Biochemist: The target is the acyl-CoA thioesterase FadM from Zhongshania: MQHKQFVADEGQYDDRGLVKNAVISAWFEAAGKIYLDECHTQGDKACLSQAWQQQSLQFDYLHACQPHPSVELELSVIELGKCSCTLGCRFYQADKLLAVGSSVMVLVSKLDGAVGMIPVATREVLKGEMLGFLRIARS

The starting minibinder is: MSERKREELREEMLALIAKAEAEGKSPDPEVRKQAYRRLIRAILIRFRYLGLIDQLRDPELKAVFRRAIDLYEKEAGGDPENVAIYREALDAA

Structure prediction before any mutation:
């Protein structure tokens, strides 16, 4: 599980002065790639030839995002496939829930774009992240 | 949670199941598989991130979560490790 913070730039507001929905989903994609790259680097140090690519996105926008205060992202691993990792997330601002979503991320070769299997060591790291998801359910 | 909010959640969960089951009648096995994978993700997101896990004390909502896990396992080729994790979360509620 990982927490991130964001503040929108002036160019990311819509005509109402609110943060655009597309900015919220882009924050999730970027943070998800970084999170999975960190897990992949921890598990397999030869990972520089591979990248995570967003294969699909499902997102529910529940409330408008104000320019301030900072936006909080919580994300975790919710499903593991052979070649894919599904991330789940929520965004909140001043304790108000803005959005929830999930993203299927696939591991691809930087050389030719071919989908590859998640290496065993990386898979073990991602399993550890997935178990953190369960522990929060017990409150 | 107000009774109106709980009723809205039930309707939403039932609508998600109905949508997945309708797509699950497709003759294309990949369409069926993806329908039930989308379902389990939508259910997990709502119970985990909307703070609705405490609502699993409601037998109807617990049954919805159980059905989503069962469909994921039986129809979507759900990995046994994922299924075990989801059932543990359900049983802990």
């Amino acid at each position: 599980m990982q927490h991130k913070q964001f503040v929108a730039d002036e160019g990311q507001y819509d005509d109402r002065g609110l943060v655009k929905n597309a900015v919220i989903s882009a924050w999730f994609e970027a943070a998800g790639k970084i999170y999975l790259d960190e897990c992949h680097t921890q598990g397999d140090k030869a990972c520089l030839s591979q990248a995570w690519q967003q294969q699909s996105l499902q997102f529910d926008y529940l409330h408008a995002c104000q320019p301030h205060p900072s936006v909080e992202l919580e994300l975790s691993v919710i499903e593991l496939g052979k070649c894919s990792c599904t991330l789940g997330c929520r965004f909140y601002q001043a304790d108000k829930l803005l959005a929830v979503g999930s993203s299927v991320m696939v591991l691809v070769s930087k050389l030719d774009g071919a989908v590859g299997m998640i290496p065993v060591a990386t898979r073990e790291v991602l399993k550890g992240e997935m178990l953190g998801f369960l522990r929060i359910a017990r409150s | 949670m107000s009774e109106r909010k709980r009723e809205e959640l039930r309707e939403e969960m039932l609508a998600l199941i109905a949508k997945a089951e309708a797509e699950g009648k497709s003759p294309d096995p990949e369409v069926r598989k993806q329908a039930y994978r989308r379902l389990i993700r939508a259910i997990l997101i709502r119970f985990r991130y909307l703070g609705l896990i405490d609502q699993l004390r409601d037998p109807e909502l617990k049954a919805v979560f159980r059905r989503a896990i069962d469909l994921y396992e039986k129809e979507a080729g759900g990995d046994p490790e994922n299924v075990a994790i989801y059932r543990e979360a359900l049983d802990a509620a």

How does it sit?

Structural biologist: All structures and outcomes here are computed, not measured. Binder helix 2 lies across the target's strands, around I78 and V100. Helix 4 meets the target's helical M130, L131 and L134, with salt bridges on either side.

Biochemist: What does R46→P/I53→L do?

Structural biologist: In helix 2, R46 forms a salt bridge with target D60, and I53 touches target A137. The pair is predicted to be very damaging, and no reliable pose emerges. Proline probably disrupts the helix, though the mutations aren't separated.

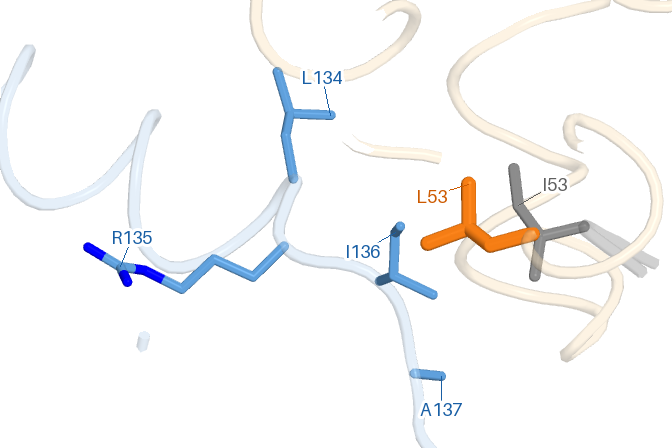
I53→L beside target L134, I136 and A137, with the old side chain gray, the new one orange and target residues blue. Each close-up shows one of several predicted models, with close polar atoms joined by dashes; some don't hold up in repeat predictions, and the text doesn't count them.

Biochemist: And I85→A/Y86→R, in helix 4?

Structural biologist: I85 rests against target M130, L131 and L134; Y86 touches M130 and hydrogen-bonds to the backbone of target I78. The modelled interface deteriorates sharply, leaving the placement uncertain. Removing bulk and adding charge could both suit this hydrophobic patch poorly.

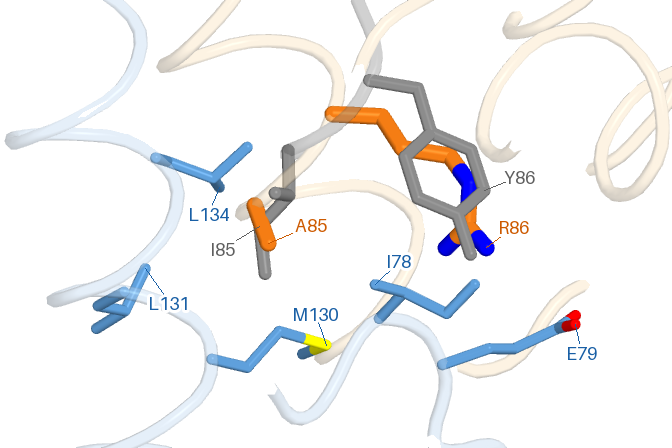
Y86→R and I85→A with target I78, M130, L131 and L134.

Biochemist: What about L44→I/Y72→E?

Structural biologist: L44 contacts target F133, while Y72, in helix 3, lies against target E79 and hydrogen-bonds to it. This variant is predicted to be very harmful and has no dependable pose. Glutamate may repel target E79, and isoleucine's branching may fit the helix less well.

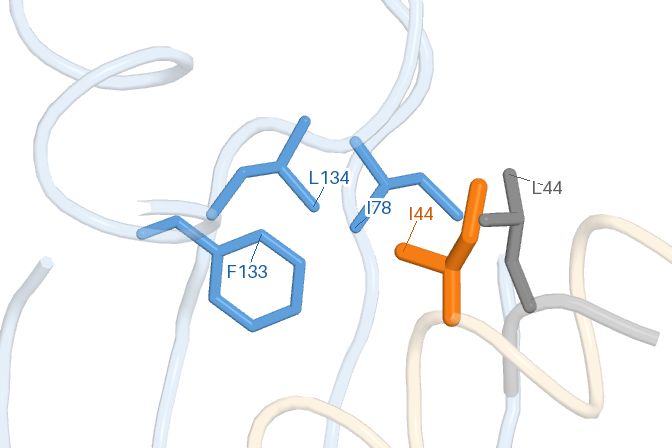
L44→I near target I78, F133 and L134.

Biochemist: How does N82→H fare?

Structural biologist: N82, in helix 4, hydrogen-bonds to the backbone of target L80 and touches target M130. The mutation is predicted to be damaging. Histidine keeps both interactions and also leans on target E79 and L80, but binder R48 loses target F133 and I136. The larger ring may nudge helix 2 out of place.

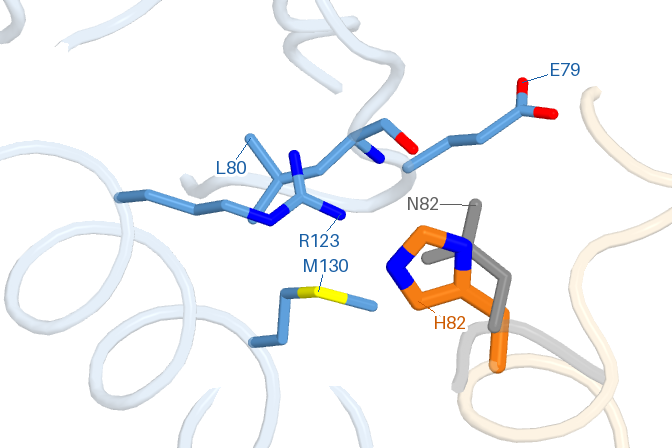
N82→H among target E79, L80 and M130.

Biochemist: What happens with R41→H/L44→E?

Structural biologist: R41 stretches over target I78 and T86 and pairs with target E79; L44 meets target F133. The modelled interface deteriorates severely, with no trustworthy pose. Histidine lacks arginine's reach and dependable charge, and glutamate is a poor partner for an aromatic face, so either could be responsible.

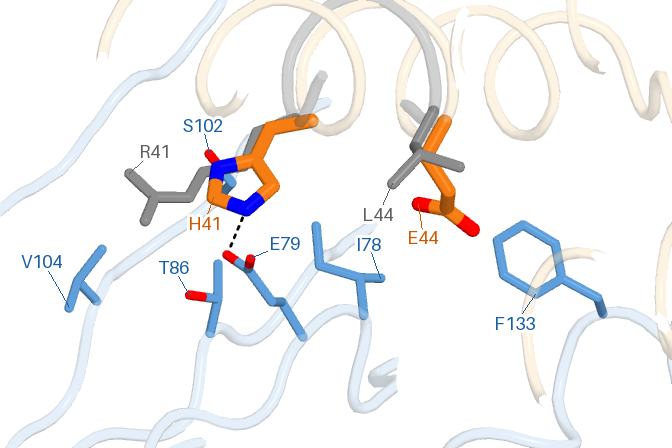
R41→H and L44→E with target I78, E79, T86 and F133.

Biochemist: And I85→L/A89→F?

Structural biologist: I85 sits against target M130, L131 and L134, and A89 only grazes L134. Together they are predicted to be advantageous, making this the current lead. L85 keeps M130 and L131, F89 covers target L134 and I136, and binder Y86 now reaches L134 too. Fuller burial of this hydrophobic surface is the likely reason, though neither mutation can claim it alone.

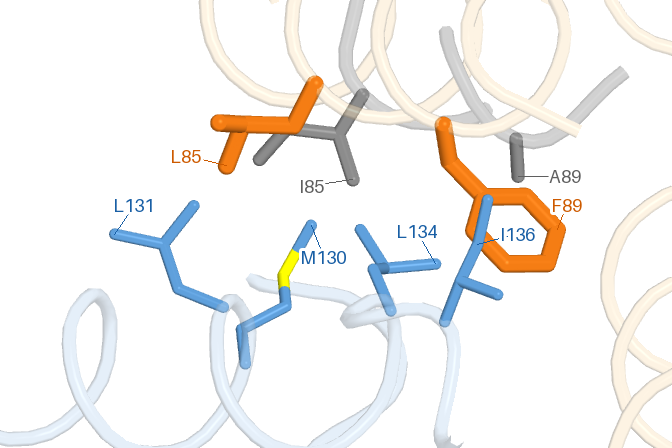
I85→L and A89→F against target M130, L131, L134 and I136.

Biochemist: What does E81→N/F89→M do to that lead?

Structural biologist: E81 forms a salt bridge with target K127, and F89 covers target L134 and I136. The variant is predicted to be harmful. N81 finds no lasting partner, and M89 retains only L134. Losing a charge pair and some hydrophobic cover may both contribute.

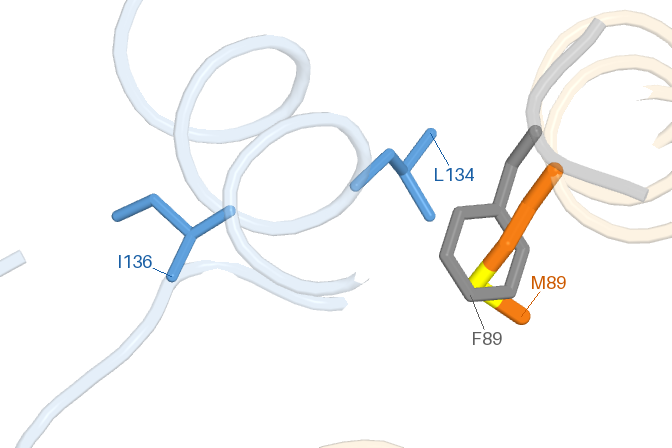
F89→M beside target L134 and I136.

Biochemist: What of Y86→N/A93→Q?

Structural biologist: Y86 links the backbone of target I78 with target M130 and L134; the terminal A93 just brushes target I136. Predicted damage is large, and no convincing pose remains. Asparagine is probably too short and polar to span that gap, although A93→Q may share the blame.

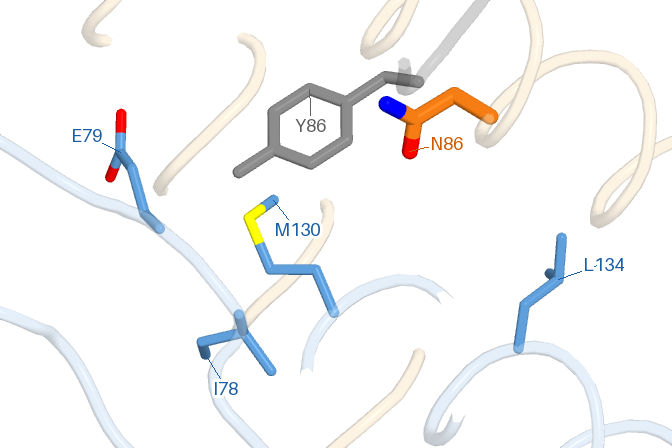
Y86→N with target I78, E79, M130 and L134.

Biochemist: And R46→G?

Structural biologist: In the current lead, R46 makes only glancing contact with target D60. The modelled interface deteriorates greatly. Glycine has no lasting contact, the binder shifts, and its I45 loses target I78. Like proline, glycine is unfavorable within a helix, so backbone stability may matter more than the charge.

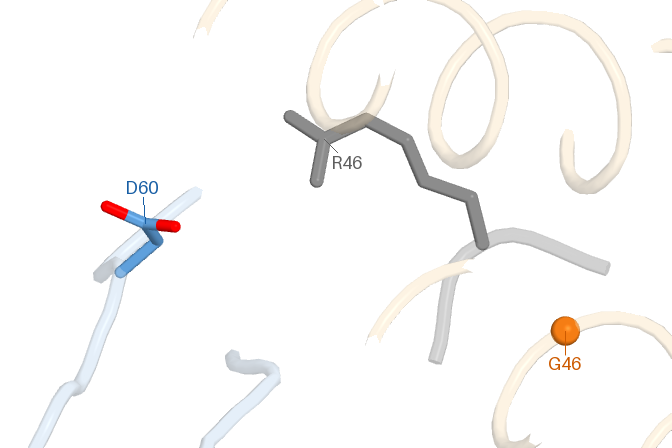
R46→G near target D60.

Biochemist: What about A92→S?

Structural biologist: A92, near the binder's C-terminus, has no persistent target contact. The mutation is predicted to be helpful and joins the current lead. Serine has no such contact either, so the interface offers no explanation.

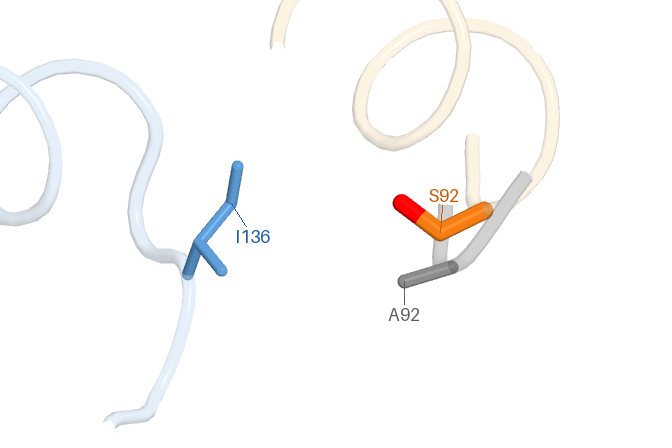
A92→S near target I136.

Biochemist: How does F47→M/D79→E turn out?

Structural biologist: F47, in helix 2, has no stable target partner, while D79, in a loop, pairs with target R123. The modelled interface improves, and both mutations are carried forward. M47 stays out of contact, binder E79 lies against target K82, and binder E81 takes over R123, although binder R37 loses a salt bridge to target E79. The longer acid may help rearrange these charges, but its effect isn't isolated.

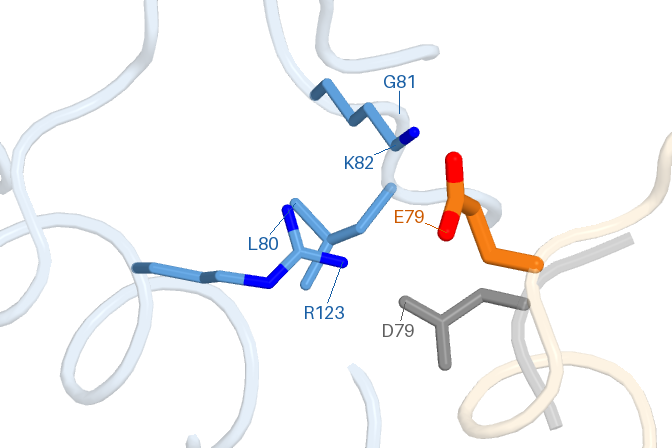
D79→E with target G81, K82 and R123.

Biochemist: And L50→I/L85→I?

Structural biologist: L50 touches target L97 and V100; L85 touches target M130 and L131. The combination is predicted to be damaging. I50 loses its contacts, whereas I85 keeps them and adds target K127. That suggests isoleucine's shape fits poorly at position 50, though the reversal at 85 may also count.

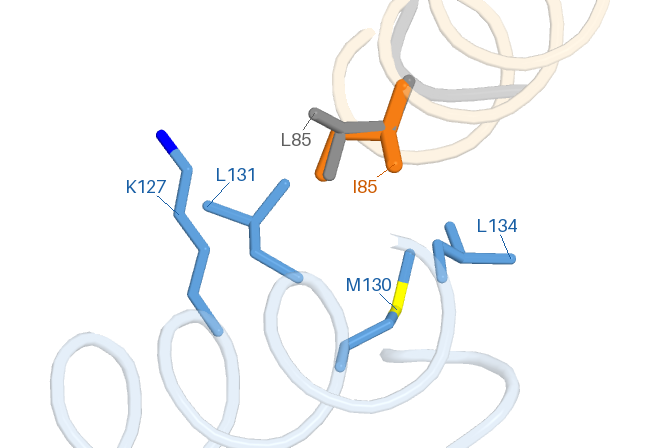
L85→I beside target K127, M130 and L131.

Biochemist: What comes of I45→L/L52→Q?

Structural biologist: I45 sits over target I78, G88 and V100, and L52 has no regular target contact. This variant is predicted to be advantageous and becomes the current lead. L45 extends to target R90 and G101, and Q52 hydrogen-bonds to target E74, R90 and Y92, while binder Y49 gives up its hydrogen bonds to target S76 and G88. Leucine probably fills the shallow sheet surface better, and an amide, both donor and acceptor, suits the polar rim. Their shares can't be separated.

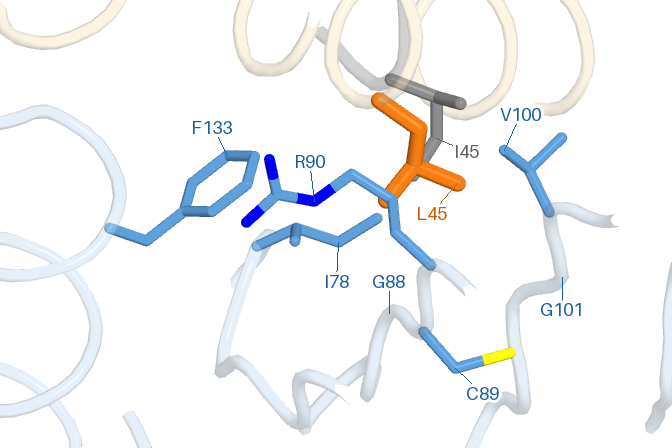
I45→L over target I78, G88, R90, V100 and G101.

Biochemist: What about R37→V?

Structural biologist: R37, in helix 2, again forms a salt bridge with target E79 in this lead. The mutation is predicted to be highly harmful. Valine hardly reaches E79, and binder Q52 loses its hydrogen bond to target Y92. The missing charge probably matters, but an earlier lead improved while losing that bridge, so valine's weak helix preference may contribute.

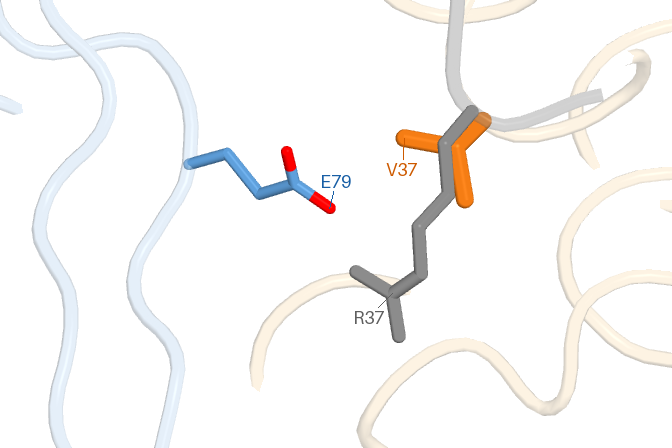
R37→V beside target E79.

Biochemist: And N82→D/Y86→W?

Structural biologist: N82 and Y86 hydrogen-bond to the backbone of target L80 and I78 respectively, and both touch target M130. The modelled interface deteriorates drastically, with no credible pose. Aspartate cannot donate a side-chain hydrogen bond, and tryptophan is bulkier and lacks the hydroxyl. Either might spoil a close fit to the backbone.

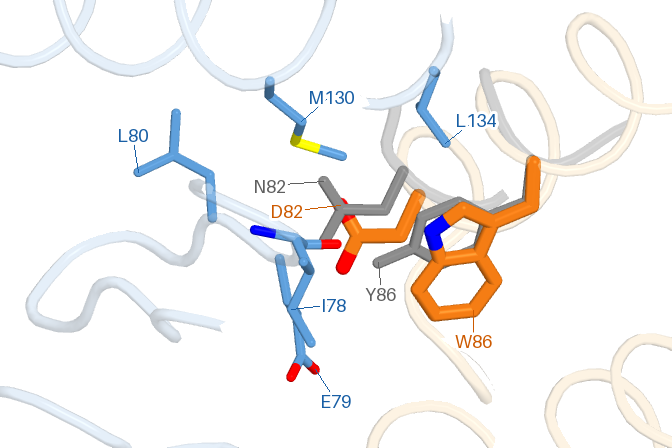
Y86→W and N82→D, laid onto the earlier design's pose, with target I78, L80, M130 and L134.

Biochemist: What does I17→V do?

Structural biologist: I17, in helix 1, makes no sustained contact with the target. The mutation is predicted to be very damaging. Valine makes none either, so contacts don't explain it; poorer packing within the binder is one possibility.

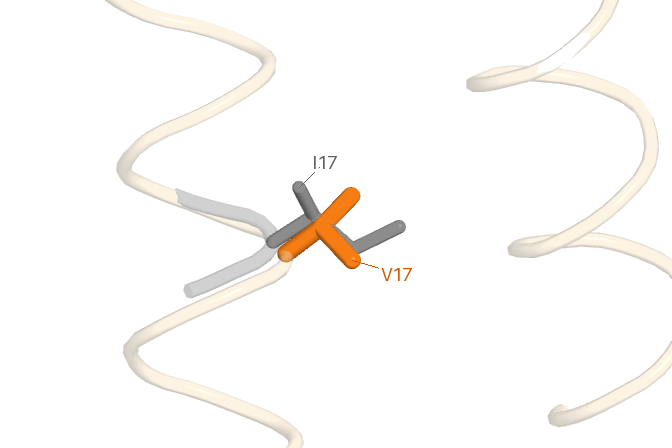
I17→V, with no target residue close enough to be drawn.

Biochemist: How about A42→F?

Structural biologist: A42, in helix 2, skims target Q58. The predicted harm is large. Phenylalanine only brushes target Q58 and D60, while binder Y49 and Q52 lose target Y92. The ring gains little beside these polar residues and may displace the helix.

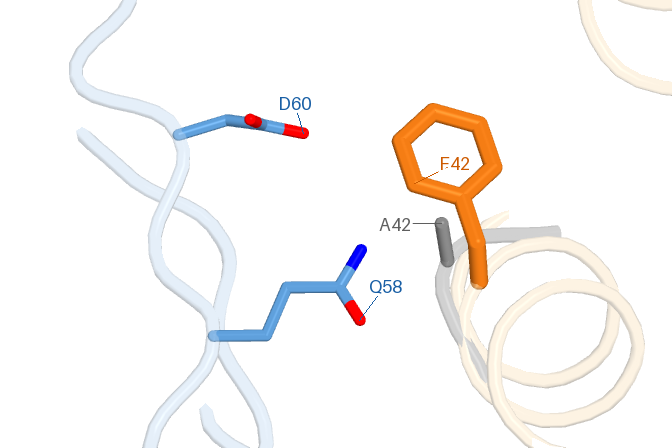
A42→F near target Q58 and D60.

Biochemist: And R41→Q?

Structural biologist: R41 lies along target I78, T86 and S102 and pairs with target E79. The modelled interface deteriorates markedly. Glutamine preserves the packing and adds a hydrogen bond to S102, but the salt bridge is gone. That points to the positive charge as important, consistent with the earlier histidine variant.

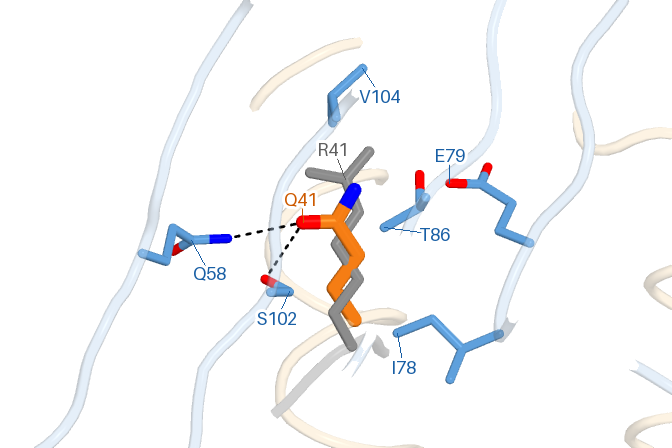
R41→Q with target I78, E79, T86 and S102.

Biochemist: What happens with E12→Q?

Structural biologist: E12, in helix 1, lightly touches target L62. The mutation is predicted to be helpful and is kept. Glutamine's contact is equally faint, but binder E8 gains a hydrogen bond to target H63. Removing a negative charge in the neighborhood of target D60 may let helix 1 settle closer.

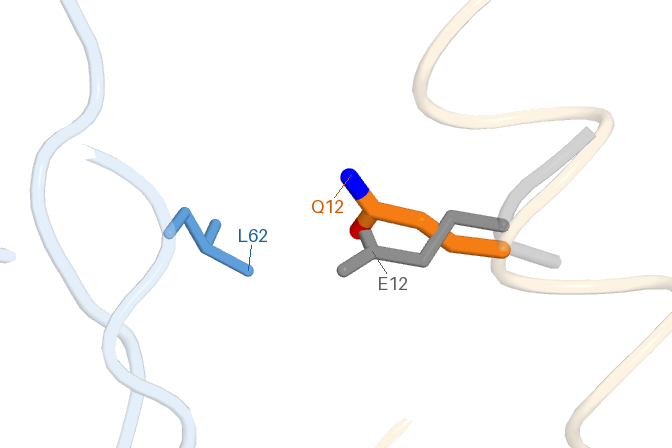
E12→Q beside target L62.

Biochemist: Which design comes out best overall?

Structural biologist: That one, carrying E12→Q/I45→L/F47→M/L52→Q/D79→E/I85→L/A89→F/A92→S. It is predicted to be far better than the start, with a confidently modelled interface: MSERKREELREQMLALIAKAEAEGKSPDPEVRKQAYRRLIRAILLRMRYLGQIDQLRDPELKAVFRRAIDLYEKEAGGEPENVALYREFLDSA

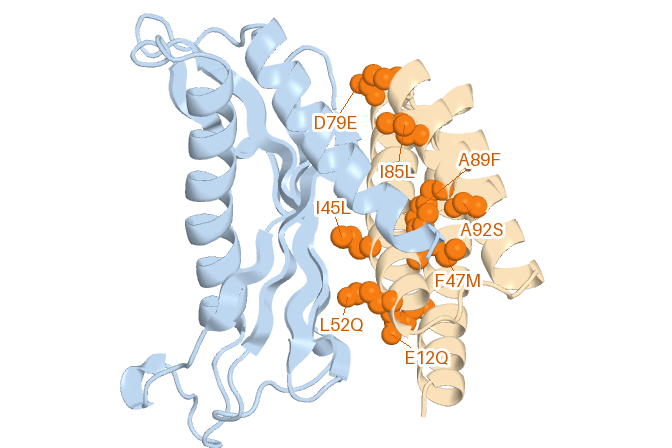
The final complex, with the target pale blue, the binder pale orange and side chains that differ from the start as orange spheres.

Biochemist: So what does this target want from a binder?

Structural biologist: The predictions favor hydrophobic cover in two areas. On helix 2, binder L45 lies over target I78 and V100, with L44 against target F133. On helix 4, binder L85, Y86 and F89 cover target M130, L131 and L134.

Around these, they favor well-matched polar groups: binder R37 and R41 facing target E79, binder E81 facing target R123 and K127, and binder Q52 at the rim formed by target E74, R90 and Y92. Binder N82 and Y86 supply hydrogen bonds to the target's backbone, and no variant replacing either improves the prediction. Many of these preferences rest on paired mutations and remain tentative.

The predictions argue against proline or glycine at binder position 46, a large ring at 42, loss of the arginines at 37 and 41, and small or charged residues on the hydrophobic faces. They also favor keeping binder I17, even though it lies away from the target.